Designing an antibody Fv against a RelE/ParE family toxin

The target, a type II toxin-antitoxin system RelE/ParE family toxin from Aeromonas hydrophila: MFNVSITQTAIECALDIEAFNTPKLGQDKAQALAESLLDDAEEHLSENPMRFRVCPSLASFGVVIRERIDDRRYRTLFSVDEVKGSVEVLLILHERQDIQGALTRHLLSYKLE

The starting antibody Fv: VH: EVQLQESGAELMKPGASVKISCKATGYTFTGHYMEWIKQRPGHSLEWIGEINPDNGNAYYNEKVKGKVTFTADASSNTAYMQLSSLTSEDSAVYYCARRRSQGGYWGQGTTLTVSS VL: DIELTQSPATLSVTPGDSVSLSCRASQSVEANLHWYQQKSHESPRLLIKYAAISVSGIPSRFSGSGSGTDFTLSINSVETEDFGVYFCQQEYNTPITFGGGTKLDIK

A model of the two together, with the target as the first chain:
């Protein structure tokens, strides 16, 4: 079992998703969506996180960040440290969002240190 | 439905040992860390430590090092906390819990009374 | 160890009042700060995780804000069932630590 940690950037992503969906779904359902994205990431990435592919658009730049895409079309971006047995959730985006643009917007919050 | 069922209240003498159990139902026992928390009357919550039930690795608060031992039995979906060399400072309610985002689920608490 | 300081220690209110409870960390915990409610003779109940993420099944009158060292739990229009003690918890570093609590009493 891998220890899954959620970065501040990923939490901000979840709050942005909540805010974006509140007019359409109402506050209660938008809040439940945001919580479920975090809960699902921790559950699904705690076992065998290496089964999820490296994000292709980041792989072309030599960046090893893996992705899980769920049935609701949300993409969870994460890194795996196999030696420590840990997973770090970096971003949560809708599949239509530009991954490189999202990383740029969060550059100061996204540090590999 | 996730449920954590703890063993019943304990009345113990100083110097004894006690083993508190926490039986988990409604989820994959080996897929989540199990936390242990102490609460003395009128005091805040104190984290004792956690166990990874998949591999049995336990992590303890430095303040309880040598006092507490965690074990887990995957065949019975049960986590255990053993307290040794009991003193009156060990009188408290003891909770098992899943981690906050893998579950805000807590056992009902086990009251331990150590009377001299 | 990361120390969490809650204020006030006790807050007496009339049902319908809106209140804010403070939690301050001795060092940054980023957003790894969670809020619990504990009623008399009960286990703690998780209300808010990661400073501001609402937990399913918790009434919407509860909300959280803050990051870094300063955090707030807000209760909009307190109801009689909201009495109890409120704790903050950090999971940024081990040992995991809790605040001393804020007791919410009816005036």
């Amino acid at each position: 079992m891998f220890n899954v940690s959620i970065t501040q950037t990923a939490i901000e992503c979840a709050l942005d998703i909540e805010a974006f969906n509140t007019p359409k779904l109402g506050q209660d359902k938008a809040q439940a969506l945001a919580e479920s994205l975090l809960d699902d990431a921790e559950e699904h990435l705690s076992e065998n996180p290496m089964r999820f592919r490296v994000c292709p658009s980041l792989a072309s730049f030599g960046v090893v960040i893996r992705e899980r895409i769920d049935d609701r079309r949300y993409r969870t971006l994460f890194s795996v440290d196999e030696v420590k047995g840990s997973v770090e959730v970096l971003l949560i985006l809708h599949e239509r969002q530009d991954i490189q643009g999202a990383l740029t917007r969060h550059l100061l919050s996204y540090k590999l240190e | 439905e996730v449920q954590l069922q703890e063993s019943g209240a304990e009345l113990m003498k100083p110097g004894a040992s006690v083993k508190i159990s926490c039986k988990a139902t409604g989820y994959t026992f080996t897929g989540h860390y199990m936390e242990w928390i102490k609460q003395r009357p009128g005091h805040s919550l104190e984290w004792i430590g956690e166990i990874n039930p998949d591999n049995g690795n336990a992590y303890y608060n430095e303040k309880v090092k040598g006092k507490v031992t965690f074990t887990a039995d995957a065949s019975s979906n049960t986590a255990y906390m053993q307290l040794s060399s009991l003193t009156s400072e060990d009188s408290a309610v003891y909770y098992c819990a899943r981690r906050r985002s893998q579950g805000g689920y807590w056992g009902q608490g086990t009251t331990l009374t150590v009377s001299s | 160890d990361i120390e969490l300081t809650q204020s006030p220690a006790t807050l007496s209110v009339t049902p319908g009042d809106s209140v804010s409870l403070s939690c301050r960390a001795s060092q940054s915990v980023e957003a790894n700060l969670h809020w619990y409610q504990q009623k008399s003779h009960e286990s703690p109940r998780l209300l808010i995780k990661y400073a501001a993420i609402s937990v399913s099944g918790i009434p919407s009158r509860f909300s959280g804000s803050g990051s870094g060292t300063d955090f707030t739990l807000s209760i909009n229009s307190v109801e009689t069932e909201d009495f109890g003690v409120y704790f903050c918890q950090q999971e940024y570093n081990t040992p995991i630590t809790f605040g001393g609590g804020t007791k919410l009493d009816i005036k």

All structures and binding outcomes here come from computation, not experiment. Antibody residues carry H: or L: for the heavy or light chain, unprefixed residues belong to the toxin, and numbering is sequential along each chain.

The site offers a hydrophobic patch (Ile6, Ile11, Leu15, Leu38), an acidic helical stretch (Glu35, Asp39, Asp40, Glu42, Glu43) and an N-terminal strand. At the start, L:Tyr50 and L:Ile53 cover the patch, L:Lys49 pairs with Glu35 and Asp39, H:Tyr33 rests against Met1, and H:Arg99 hydrogen-bonds to Asn3.

What's the verdict on the first trial, H:p.Gly31Arg/H:p.Arg99Asn/L:p.Ile53Leu? Unfavourable, with far weaker predicted binding. No reliable bound structure emerges, so we can only infer why. Asparagine may be too short to reach Asn3, and leucine may fit differently where L:Ile53 meets Ile11, Leu15, Glu35 and Leu38. The starting design remains the parent sequence, the best so far on which each trial builds.

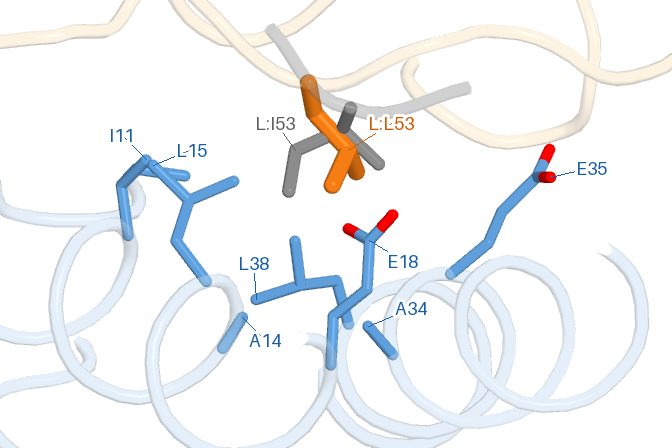
L:p.Ile53Leu near Ile11, Leu15, Glu35 and Leu38, with the old side chain gray, the new one orange and toxin residues blue. These views use one predicted model apiece and draw its polar contacts as dashes; the description keeps to bonds found in a majority of the models.

Would H:p.His32Leu/H:p.Tyr33Asn/L:p.Glu30Arg tighten or loosen the grip on the target? Loosen it greatly, the prediction says. The mutations remove the ring that lies against Met1, change its neighbour and reverse the charge beside Gln8. Again the complex is too uncertain to show new contacts, and none of these mutations is kept.

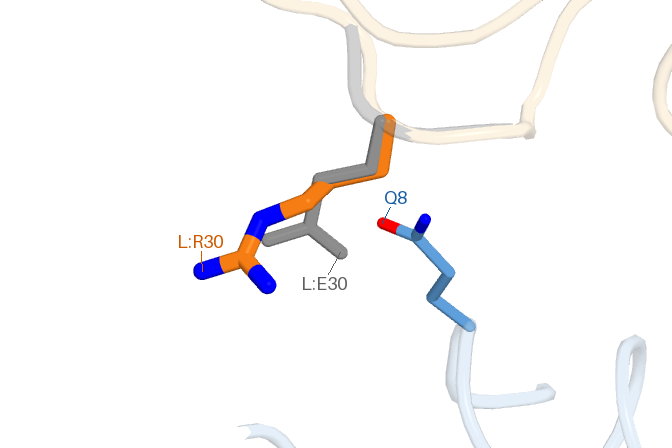
L:p.Glu30Arg beside Gln8, with the variant superimposed on the earlier design's pose.

Can we order H:p.Gln102Arg without worrying about losing binding? Yes, binding is predicted to improve. In CDR-H3, the glutamine only grazes Glu42. Arginine lies along Asp39 and Glu43, hydrogen-bonds to the Asp39 backbone and forms a salt bridge with Glu43. A long, positive side chain appears well matched to this acidic helix, and it joins the parent sequence.

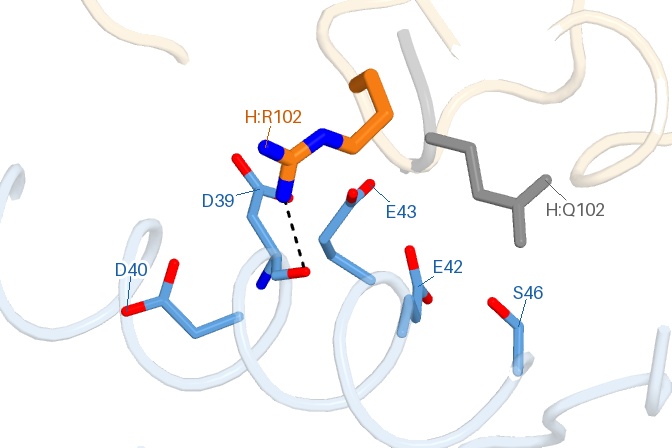
H:p.Gln102Arg with Asp39, Asp40, Glu42, Glu43 and Ser46.

What's the verdict on H:p.Gly31Lys/H:p.Tyr33Phe/L:p.Ala51Leu? Favourable: modelled binding improves. In CDR-H1, H:Lys31 makes a salt bridge to Glu47 that glycine cannot offer, while H:Phe33 keeps the Met1 contact but not that with Asn3. L:Leu51 just brushes Gln8. Elsewhere H:Arg100 pairs with Glu42, and H:Asp54 leaves Met1. The added charge pairing may help, though no mutation is isolated. All three go forward.

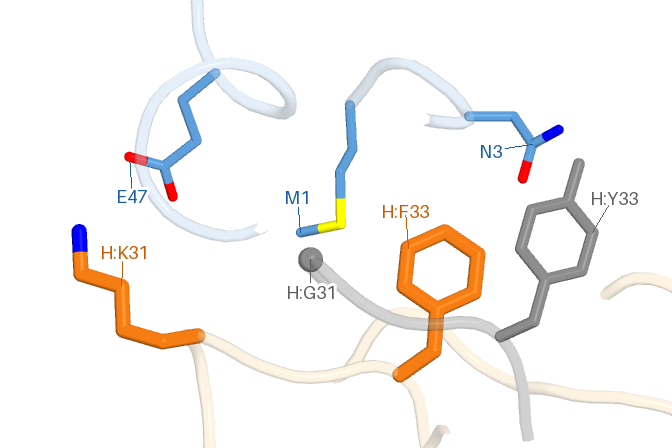
H:p.Tyr33Phe and H:p.Gly31Lys with Met1, Asn3 and Glu47.

Would L:p.Tyr50His/L:p.Leu51Gly/L:p.Ile53Lys tighten or loosen the grip? Loosen it sharply, by prediction. In CDR-L2, histidine keeps Ile11 but loses tyrosine's contacts with Ile6 and Leu38 and its hydrogen bond to Glu42. L:Lys53 gains a salt bridge to Glu18 while giving up Glu35 and Leu38, and the antibody shifts. The new bridge seems a poor trade for hydrophobic coverage, and the parent sequence stands.

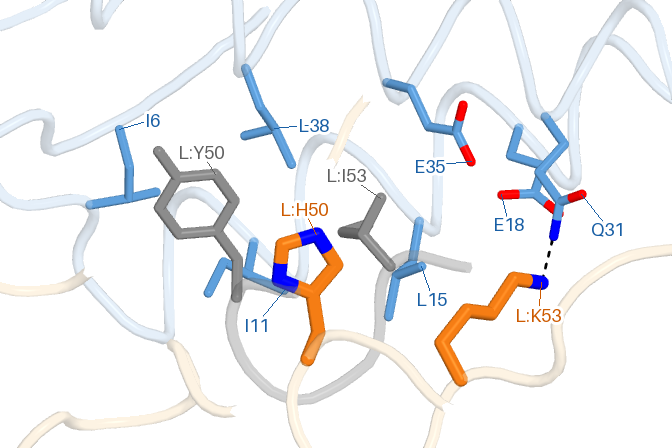
L:p.Tyr50His and L:p.Ile53Lys near Ile6, Ile11, Leu15, Glu18 and Leu38.

Can we safely order H:p.Ser101Tyr/L:p.Glu30Tyr? No, binding is expected to drop steeply. The small H:Ser101 hydrogen-bonds to Glu42, whereas tyrosine leans against Asp39 instead. Replacing L:Glu30 removes a possible repulsion from Glu88, but also its contacts with Thr7 and the Gln8 backbone. L:Asn32 loses Ser5 and Ile6 too, suggesting a disturbed fit along the strand. Both mutations are dropped.

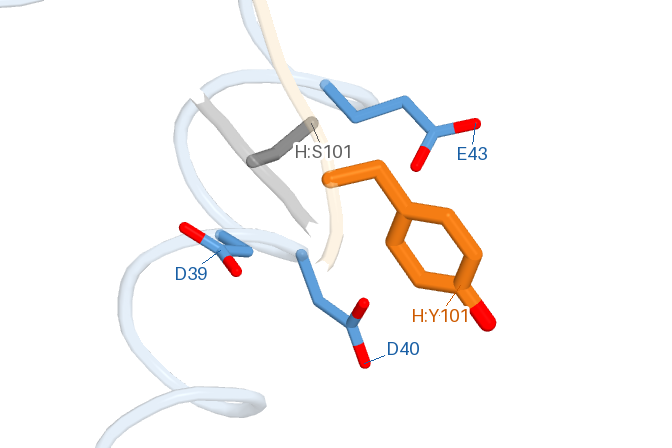
H:p.Ser101Tyr near Asp39, Asp40 and Glu43, with the old binder superimposed on the new pose.

What's the verdict on H:p.Arg99Phe/L:p.Tyr92Phe? Unfavourable, with weaker computed binding. H:Arg99 is only lightly in contact with Asn3 in this parent sequence, and phenylalanine finds no lasting partner. In CDR-L3, L:Phe92 stays against Ser5 but loses the hydrogen bond from its backbone to Asn3. This polar strand may be poorly served by nonpolar rings. Neither is kept.

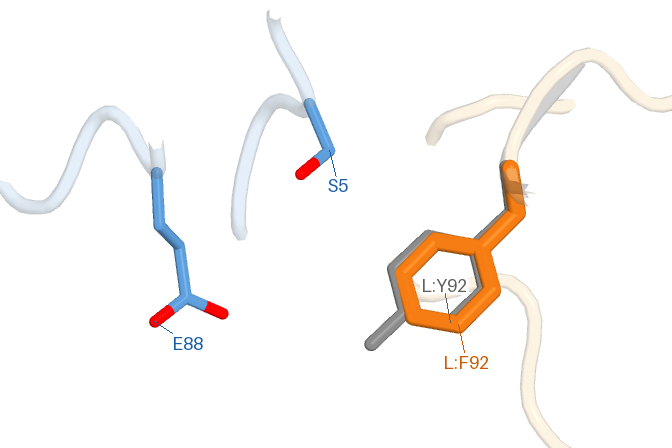
L:p.Tyr92Phe with Ser5 and Glu88.

Would H:p.Phe33Ala/L:p.Tyr92Asn tighten or loosen the hold? Loosen it, in the model. Alanine hardly reaches Met1, where the ring had offered a broad nonpolar surface. L:Asn92 keeps its backbone bond to Asn3 and trades packing against Ser5 for a hydrogen bond. Uncovering Met1 is a plausible cost, although the two effects cannot be separated. The parent sequence stays.

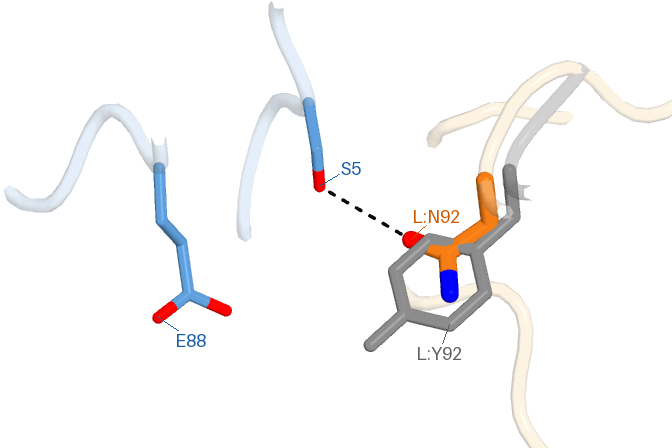
L:p.Tyr92Asn with Ser5 and Glu88.

Can we order L:p.Ile53Pro without risking binding? No, predicted binding falls a long way. Isoleucine sits against Leu15, Glu35 and Leu38, while proline merely skims Leu15 and Gln31. The antibody moves, and H:Arg100 and H:Ser101 lose their bonds to Glu42. Here a single mutation is responsible, probably because proline covers less of the patch and constrains the loop's backbone. Isoleucine stays.

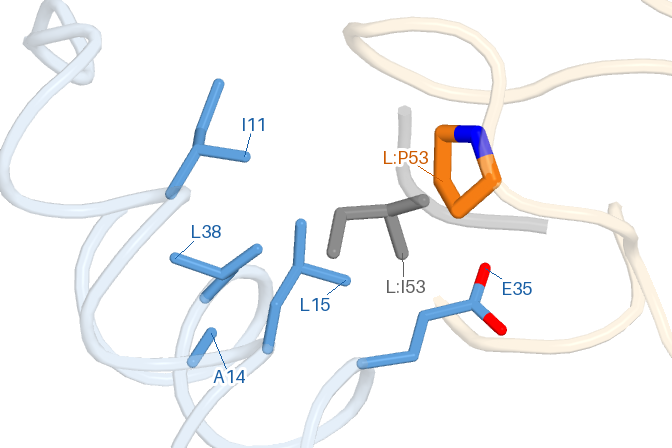
L:p.Ile53Pro with Ile11, Ala14, Leu15, Glu35 and Leu38.

What's the verdict on L:p.Ser54Arg/L:p.Glu91Lys? Favourable: predicted binding improves. L:Arg54 turns a faint contact with Gln31 into close packing and a hydrogen bond from its own backbone. L:Lys91, like the glutamate, only grazes Asn3. Meanwhile H:Arg102 gains a salt bridge to Asp39, H:Arg100 exchanges its Glu42 bridge for a hydrogen bond to Ser46, and H:Ser101 leaves Glu42. A more positive antibody may suit this acidic surface, though neither new residue forms a salt bridge. Both enter the parent sequence.

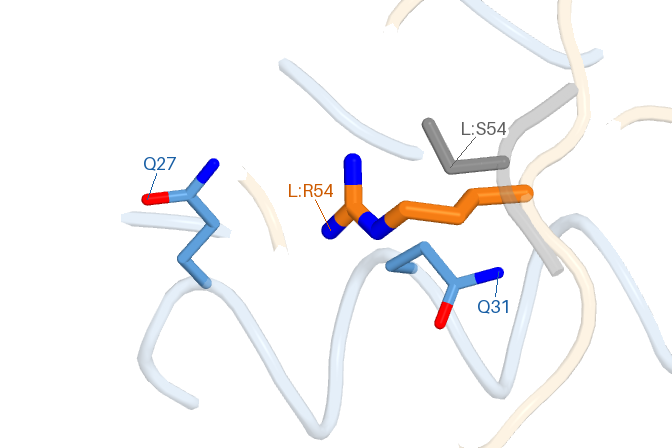
L:p.Ser54Arg with Gln27 and Gln31.

Would H:p.Arg99Pro/H:p.Arg100Lys/L:p.Tyr50Pro tighten or loosen the grip? Loosen it severely, the model predicts, and it yields no trustworthy complex. In the parent sequence, these residues hydrogen-bond to Asn3, Ser46 and Glu42, respectively. Proline cannot supply such side-chain bonds and may distort both CDR-H3 and CDR-L2. Nothing carries forward from this trial.

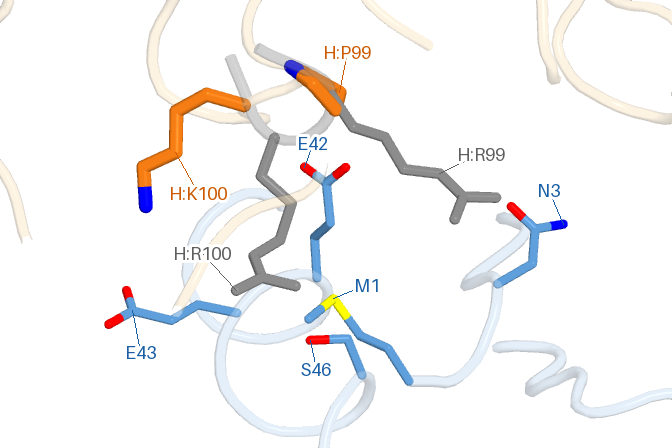
H:p.Arg100Lys and H:p.Arg99Pro near Asn3, Glu42 and Ser46, with the variant superimposed on the earlier design's pose.

Can we order H:p.Arg102Lys/L:p.Arg54Leu/L:p.Tyr92Arg without losing binding? Yes, binding is expected to hold roughly steady. H:Lys102 still touches Asp39 but lacks arginine's salt bridges to Asp39, Asp40 and Glu43. L:Arg92 gains a bridge to Glu88 and bonds through its backbone to Asn3, which may compensate. L:Leu54 preserves the Gln31 contacts, so these do not require arginine. With no clear gain, the parent sequence is unchanged.

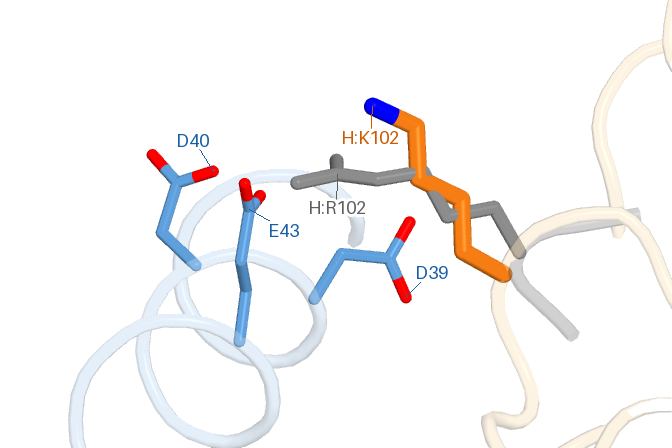
H:p.Arg102Lys with Asp39, Asp40 and Glu43.

What's the verdict on H:p.Arg99Gln/L:p.Lys49Tyr? Unfavourable, with weaker modelled binding. Glutamine loses the hydrogen bond to Asn3. In the framework, L:Tyr49 still lies against Glu35 and hydrogen-bonds to Asp39, but lysine's salt bridges to both are gone. Neutral side chains probably replace these positive ones poorly, and both mutations are set aside.

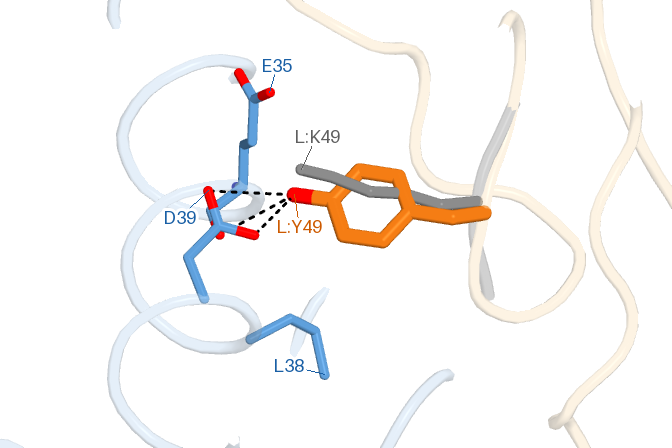
L:p.Lys49Tyr with Glu35, Leu38 and Asp39.

Would H:p.Arg100Tyr/L:p.Tyr50Asn/L:p.Ile53Trp tighten or loosen the hold? Loosen it greatly, by prediction. Tryptophan spreads over Ala14, Leu15, Ala34, Glu35 and Leu38, but L:Asn50 loses Leu38 and Glu42, and H:Tyr100 loses Ser46. The antibody repositions, taking H:Phe33 off Met1 and H:Arg102 off Asp39. Broader contact in one place apparently fails to offset losses elsewhere, so we keep the parent sequence.

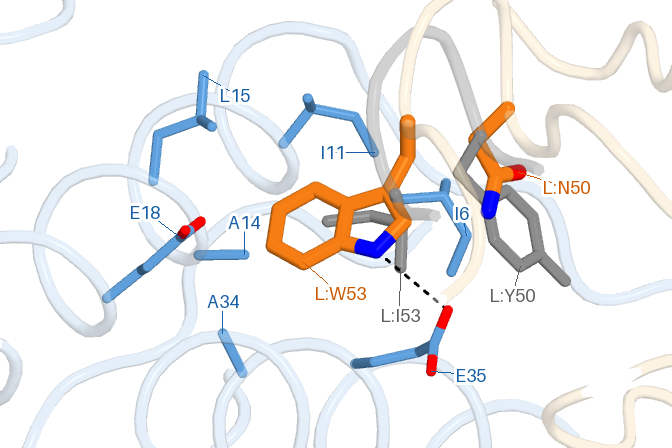
L:p.Ile53Trp and L:p.Tyr50Asn near Ile6, Ile11, Ala14, Leu15, Ala34 and Glu35.

Can we order H:p.Lys31His/L:p.Asn32Gln without worry? No, computed binding drops sharply. H:Lys31 now only brushes Met1 and Glu47, as does histidine. In CDR-L1, the longer L:Gln32 keeps the hydrogen bond to the Ile6 backbone but loses asparagine's snug fit against Ser5 and Ile6. Elsewhere H:Arg100 moves from Ser46 to Asn3. These modest changes do not fully explain so large a fall. Neither mutation is kept.

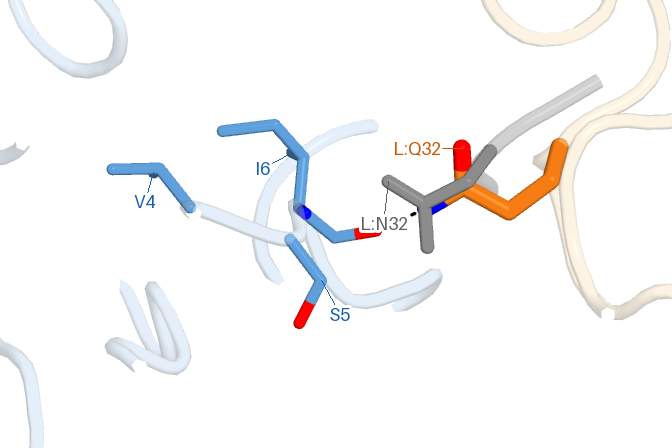
L:p.Asn32Gln with Val4, Ser5 and Ile6.

The best design overall, predicted to bind far better than the start, carries H:p.Gly31Lys/H:p.Tyr33Phe/H:p.Gln102Arg/L:p.Ala51Leu/L:p.Ser54Arg/L:p.Glu91Lys.

Its sequence: VH: EVQLQESGAELMKPGASVKISCKATGYTFTKHFMEWIKQRPGHSLEWIGEINPDNGNAYYNEKVKGKVTFTADASSNTAYMQLSSLTSEDSAVYYCARRRSRGGYWGQGTTLTVSS VL: DIELTQSPATLSVTPGDSVSLSCRASQSVEANLHWYQQKSHESPRLLIKYLAIRVSGIPSRFSGSGSGTDFTLSINSVETEDFGVYFCQQKYNTPITFGGGTKLDIK

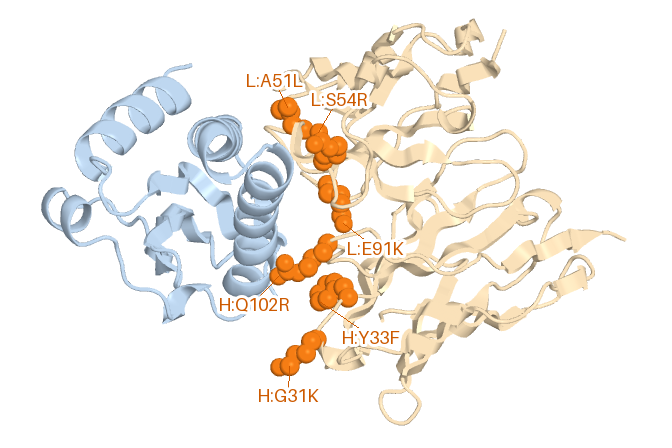
The whole final complex, with the toxin pale blue, the antibody pale orange and side chains that differ from the start as orange spheres.

So what does this toxin want from a binder? The predictions favour positive side chains facing its acidic helix, most clearly H:Arg102, the only gain isolated by a single mutation, alongside L:Lys49 and H:Arg100. They favour an aromatic L:Tyr50 and a branched, nonpolar L:Ile53 over the hydrophobic patch, and a ring such as H:Phe33 against Met1. Along the strand, they favour hydrogen bonding from H:Arg99, L:Glu30 and the compact L:Asn32, while L:Tyr92 and, over by Gln31, L:Arg54 appear more open to change.

The predictions argue directly against proline in place of L:Ile53. Less directly, since those mutations come in groups, they argue against shrinking L:Tyr50, enlarging H:Ser101 or L:Asn32, neutralising L:Lys49 or H:Arg99, and gaining a local contact at the price of shifting the whole antibody.